Scientist: The target is a glyoxalase from Eubacteriales: MINKIAKVTIYVNNQDEAKKFWTEKLNFVTKIDATEGPLRWIEIAPKESEWVTIVLYDKNLMKAQYPDANTDYKTVILSTEYLDNAYIEMKAKGVEVTDIVTMPYARLFTFKDQDNNEYLLREDKF

The starting nanobody is: QVQLVESGGGLVQAGGSLRLSCAASGFISGAIMKAWYRQAPGKEREWVAAIIGPGGVKKYADSVKGRFTISRDNAKNTVYLQMNSLKPEDTAVYYCYVWLREKYWGQGTQVTVSA

Computed backbone of the complex, before any changes:
Amino acid sequence: MINKIAKVTIYVNNQDEAKKFWTEKLNFVTKIDATEGPLRWIEIAPKESEWVTIVLYDKNLMKAQYPDANTDYKTVILSTEYLDNAYIEMKAKGVEVTDIVTMPYARLFTFKDQDNNEYLLREDKF
Amino acid sequence: QVQLVESGGGLVQAGGSLRLSCAASGFISGAIMKAWYRQAPGKEREWVAAIIGPGGVKKYADSVKGRFTISRDNAKNTVYLQMNSLKPEDTAVYYCYVWLREKYWGQGTQVTVSA
Repeated sequence: MINKIAKVTIYVNNQDEAKKFWTEKLNFVTKIDATEGPLRWIEIAPKESEWVTIVLYDKNLMKAQYPDANTDYKTVILSTEYLDNAYIEMKAKGVEVTDIVTMPYARLFTFKDQDNNEYLLREDKF
Repeated sequence: QVQLVESGGGLVQAGGSLRLSCAASGFISGAIMKAWYRQAPGKEREWVAAIIGPGGVKKYADSVKGRFTISRDNAKNTVYLQMNSLKPEDTAVYYCYVWLREKYWGQGTQVTVSA
């Protein structure tokens, strides 16, 4: 029986640019940024206490051995308690965002990262 | 805790081959990285070969490319290093390395390549 999602991998063109986007624009914290031999391993999360991390993995490392590997990004849904505050802050920091959509059961907008990957940010109560 | 035990080292003539094994006391298939390092007398420990967790990507130091092959048997919790066309410069203590949440090192196995 599966108990938890542990890590979500995002393949990136440049690990420094990706780390900068997530930490500076979205206020994520870096849980790991370590280099061992040929590998730089980066894990980020919304806060230190989070179990699930995002791995910012060098797309070129994967493609060098597996040229046909699917490194195309798939949508990840993210949550915030304060969607309007997130919208204002992200827009002020130059993040490309869509307008807030309000539905009977949800409020959300989308945004793009440094590689033009699109994310859905949803308002949730925790 | 994971314990790593290397075996397969020894004395070999230049041009010969050796196969190193690293048996782990626990499950290592989910590791961030599995690797071999080596340390020659008076030198710093250097990376030799690695299997990187996502995708199982294999990487080699330039000094061993084409001669060494890293592999794994997940069912046996074992990492291997096939060393072919050995040179006296390959003489070193070889260490197994596994990065899970923590970083684990084996005790090392001596490889000596005679001219």

Colleague: All structures and mutation effects here are computed predictions, not measurements.

Scientist: Numbering sequentially along each chain, what does the nanobody's P54→A/G55→T/Y97→N do?

Colleague: It is predicted to be severely damaging. Originally, CDR2's P54 rests against target W41 and Y57, the G55 backbone hydrogen-bonds to target Y66, and CDR3's Y97 bonds to target E36. The mutant has no reliable pose, so the culprit is unclear.

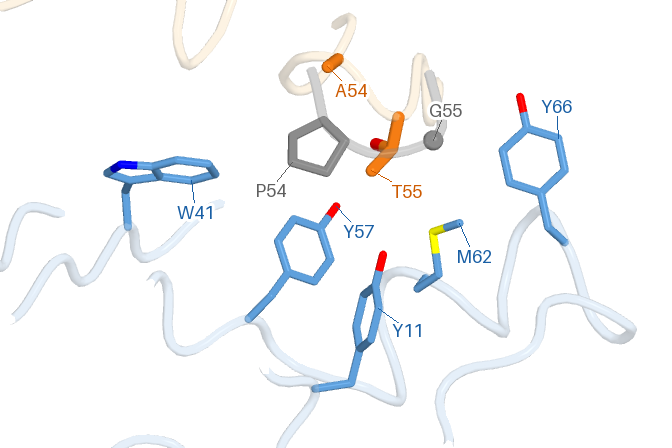
G55→T and P54→A are shown near target W41, Y57 and Y66, with old side chains gray, new ones orange and target residues blue. Only one of the repeated predictions is pictured each time, with dashes for its possible hydrogen bonds; the text goes by what most predictions agree on, which may be fewer bonds.

Scientist: And I32→V/I52→L/G55→V?

Colleague: Binding is far less likely, by the model. Binder I32 in CDR1 normally meets target W41, while I52 in CDR2 meets target L39, Y57 and L61. The new contacts are uncertain, but valine may restrict a backbone shape that glycine allows.

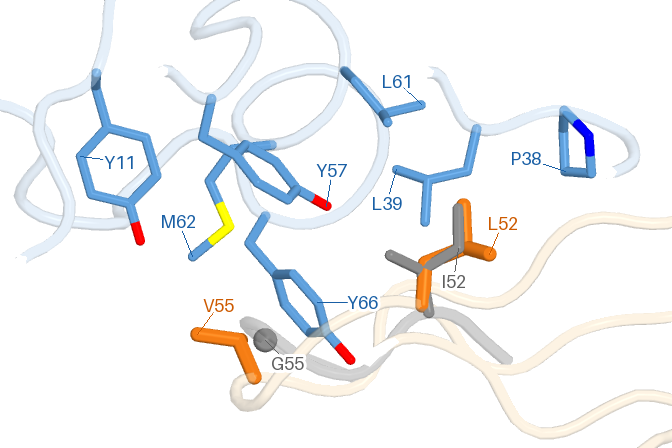
I52→L and G55→V appear with target L39, Y57, L61 and Y66.

Scientist: What about V57→W/Y97→S/W99→V?

Colleague: That is predicted to be damaging. CDR2's V57 sits among target L61, M62, Q65 and Y66, and CDR3's W99 covers target A34, E36 and W41. The mutations might crowd the first patch and underfill the second, though no dependable pose confirms it.

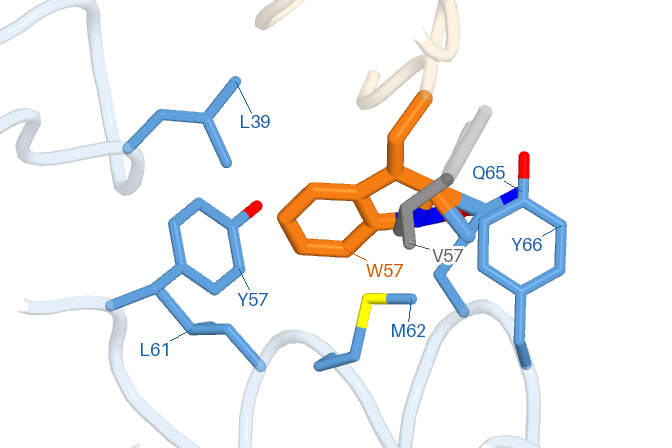
V57→W is shown among target L61, M62, Q65 and Y66.

Scientist: How does K58→H/W99→K fare?

Colleague: The model makes it less likely to bind and cannot place it confidently. K58 in CDR2 bonds to target Q65 through its backbone, which histidine could also do. Losing W99's broad aromatic surface seems the likelier cause.

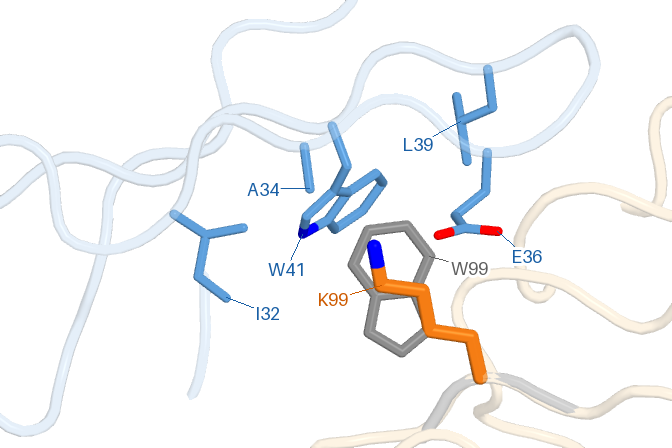
W99→K is laid onto the earlier design's pose beside target A34, E36 and W41.

Scientist: And W99→F/L100→K?

Colleague: The prediction is damaging, with an uncertain pose. Phenylalanine offers less surface for target A34, E36 and W41. Neighboring L100 has no consistent target contact, but a charge there could disturb CDR3.

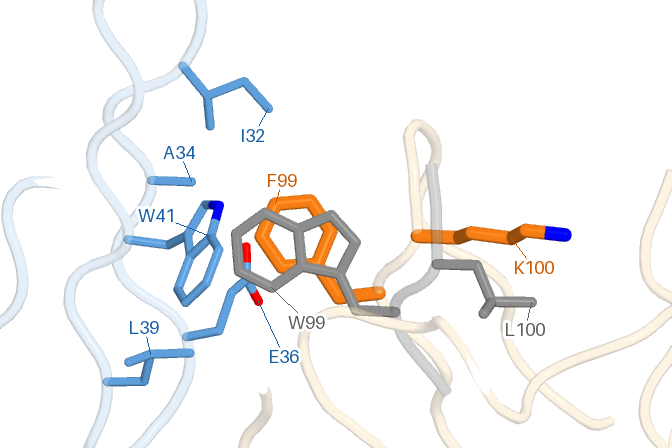
W99→F and L100→K appear with target A34, E36 and W41.

Scientist: What happens with G30→N/P54→E/K58→E?

Colleague: It is much less likely to bind, by the model. G30 in CDR1 has no regular partner, whereas P54 lies against target W41 and Y57. Glutamate may suit those rings poorly, although the mutant's placement is unresolved.

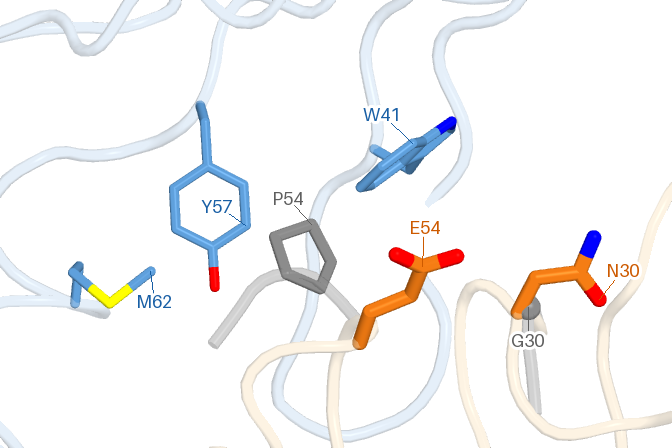
P54→E and G30→N are overlaid on the earlier design's pose with target W41, Y57 and M62.

Scientist: What about K58→F/Y97→A?

Colleague: This pair is predicted to be damaging. Alanine cannot reproduce Y97's hydrogen bond to target E36, while phenylalanine could keep the backbone bond to target Q65. Without a trustworthy pose, neither mutation can be singled out.

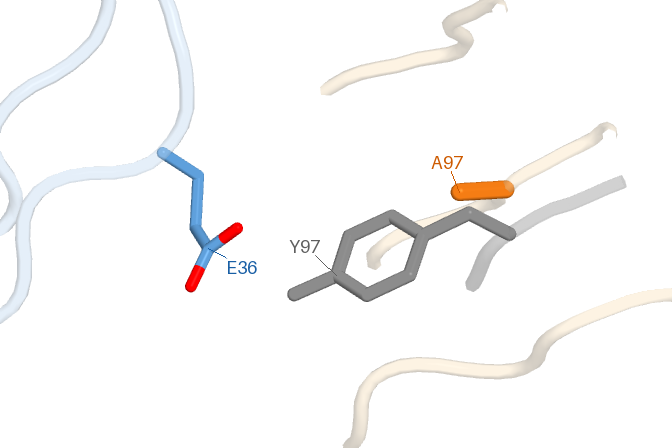
Y97→A is shown beside target E36.

Scientist: And I32→T/K103→R?

Colleague: Binding becomes less likely in the model, and no clear pose emerges. Threonine offers target W41 less nonpolar surface. Arginine keeps the charge behind CDR3's salt bridge from K103 to target E36, but may alter its geometry.

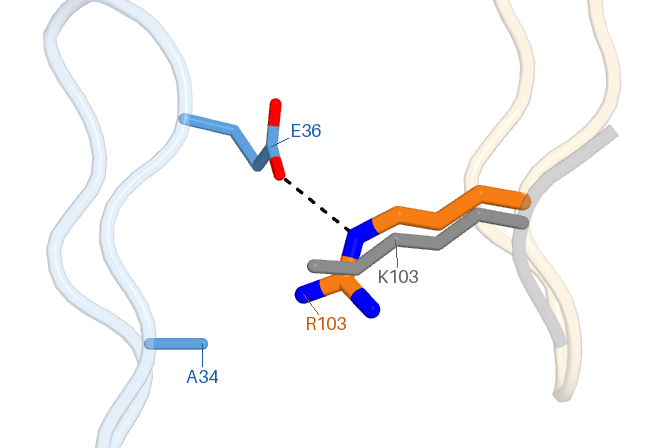
K103→R appears near target A34 and E36.

Scientist: What does P54→G/V57→Y do?

Colleague: It is predicted to be very damaging. Glycine removes the ring lying against target W41 and Y57, and tyrosine may crowd valine's place by target L61 and M62. Both explanations are tentative, since the pose is unreliable.

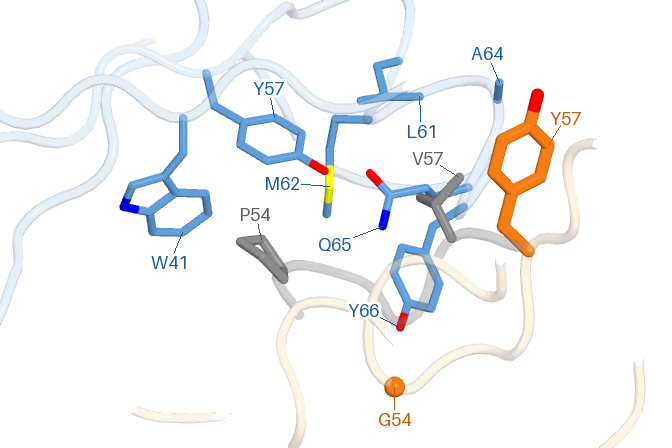
V57→Y and P54→G are shown with target W41, Y57, L61 and M62.

Scientist: How about I32→K/G56→P/K58→T?

Colleague: This is predicted to be advantageous and becomes the working design. K32 still lies against target W41, plausibly through its hydrocarbon stem. In CDR2, G56 only grazed the target, but P56 makes a backbone hydrogen bond to target Y66, replacing G55's. T58 keeps the backbone bond to target Q65 and adds another hydrogen bond to it, while V57 loses its contact there. Proline may also steady the loop, but the credit cannot be divided.

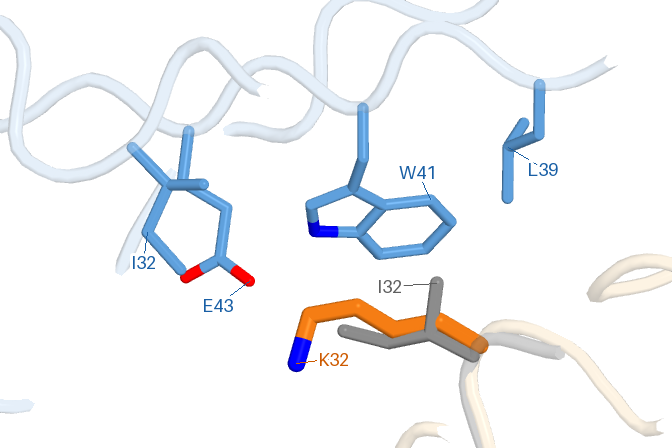
Binder I32→K appears with target I32, L39, W41 and E43.

Scientist: From there, what about K32→R/P54→E/P56→G?

Colleague: The model rates it less likely to bind. R32 keeps target W41 and forms a salt bridge with target E43, but approaches the target's positive K7. E54 loses proline's contact with target Y57, and G56 gives up the bond to target Y66. Those costs apparently outweigh the salt bridge.

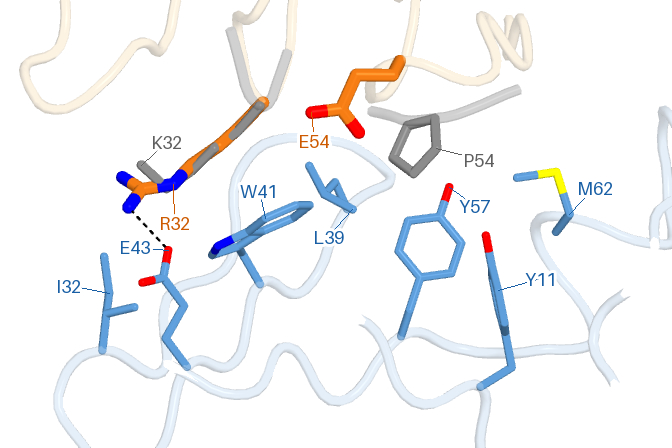
K32→R and P54→E are shown with target W41, E43 and Y57.

Scientist: And I52→M/P54→I?

Colleague: Binding is more likely, by the model, so both join the working design. Where P54 was touching only target Y57, I54 reaches target Y11, W41 and Y57 and makes a backbone hydrogen bond to the last. M52 retains target P38, L39 and L61 but loses Y57. A larger hydrophobic residue at binder position 54 may fill the aromatic patch better, though neither mutation appears alone.

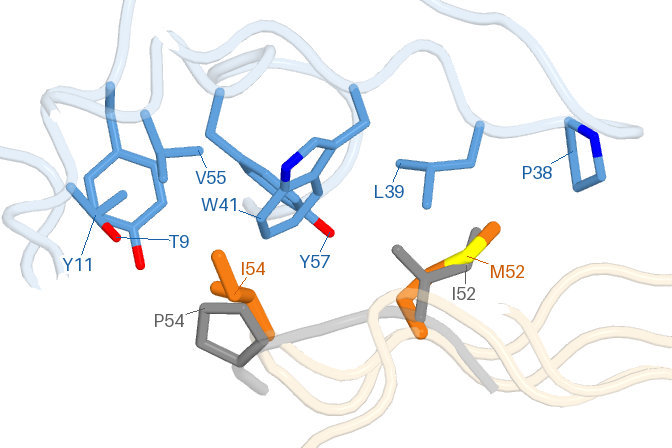
P54→I and I52→M appear with target Y11, L39, W41 and Y57.

Scientist: What comes of K32→L/G55→T?

Colleague: It is predicted to be strongly damaging. L32 preserves contact with target W41, and T55 presses against target M62 and Y66, which glycine only brushed. However, I54 loses target Y11 and its backbone bond to target Y57, and Y97 loses its bond to target E36. Added bulk at binder position 55 may displace its neighbor.

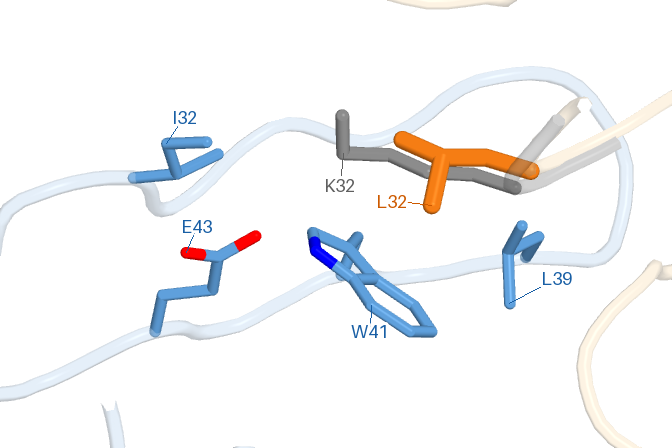
K32→L is shown near target I32, W41 and E43.

Scientist: And K34→M/G53→T?

Colleague: These are predicted to be tolerated, with about the same outcome, and are not carried forward. Neither position, in CDR1 and CDR2 respectively, consistently touches the target before or after.

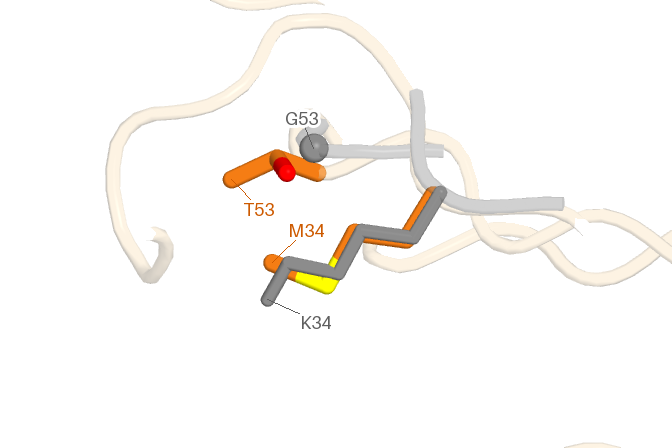
K34→M and G53→T appear with no target residue close enough to draw.

Scientist: How does A50→P/G55→L/P56→T fare?

Colleague: By the model, it is far less likely to bind. P50 in CDR2 keeps alanine's contact with target P38, T56 keeps the backbone bond to target Y66, and L55 merely skims the surface. Although W99 gains target T35, I54 loses target Y11 and W41 and its bond to target Y57. Again, replacing G55 may unsettle the loop.

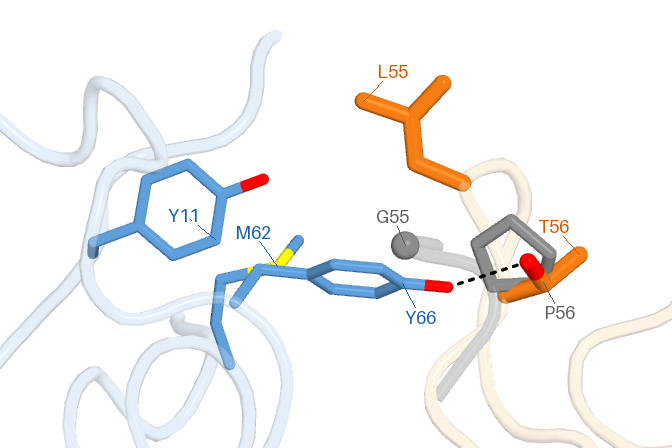
P56→T and G55→L are shown with target Y11, M62 and Y66.

Scientist: What about T58→I/Y97→T?

Colleague: The pair is predicted to be advantageous and enters the working design. I58 keeps only the backbone bond to target Q65, and T97 scarcely reaches target E36, losing tyrosine's hydrogen bond. Elsewhere, K32 gains contact with target I32 and a salt bridge to target E43, while nearing target K7. Framework Y37 loses a bond to target G37, and A50 and M52 lose target P38. These mixed changes do not clearly explain the gain.

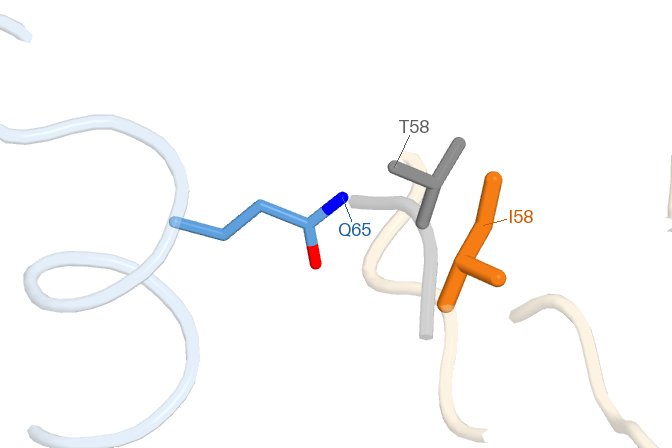
T58→I appears beside target Q65.

Scientist: Which design is best overall?

Colleague: The one carrying I32→K/I52→M/P54→I/G56→P/K58→I/Y97→T, which the model finds far more likely to bind than the start: QVQLVESGGGLVQAGGSLRLSCAASGFISGAKMKAWYRQAPGKEREWVAAIMGIGPVIKYADSVKGRFTISRDNAKNTVYLQMNSLKPEDTAVYYCTVWLREKYWGQGTQVTVSA

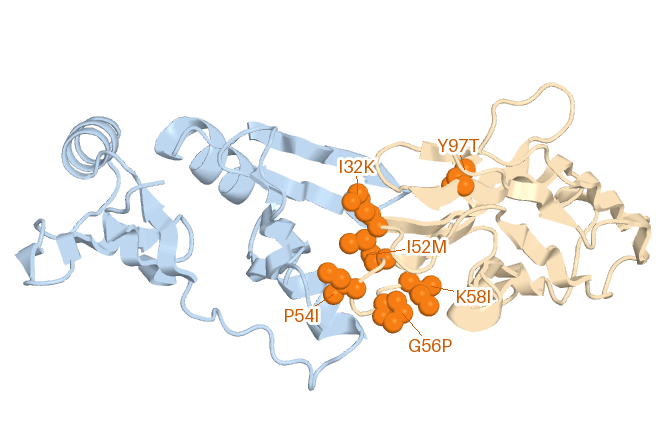
The final complex shows the target pale blue, the binder pale orange and side chains differing from the start as orange spheres.

Scientist: What does this target want from a binder?

Colleague: The predictions favor hydrophobic coverage of target L39, W41, Y57, L61 and M62, supplied by binder M33, M52, I54 and V57. Target E36 takes hydrogen bonds from the binder's aromatic Y37 and W99 and a salt bridge from K103, while binder W47 and K59 cover target P38. Lysine suits binder position 32, apparently by both lying on target W41 and reaching target E43. Binder P56 and I58 hold target Y66 and Q65 through backbone bonds, and tyrosine at binder position 97 is dispensable in this setting.

Since mutations always come in groups, the cautions are inferences. On the binder, the predictions favor keeping G55 and W99, and avoiding tiny or acidic residues at 54 and bulky aromatics at 57.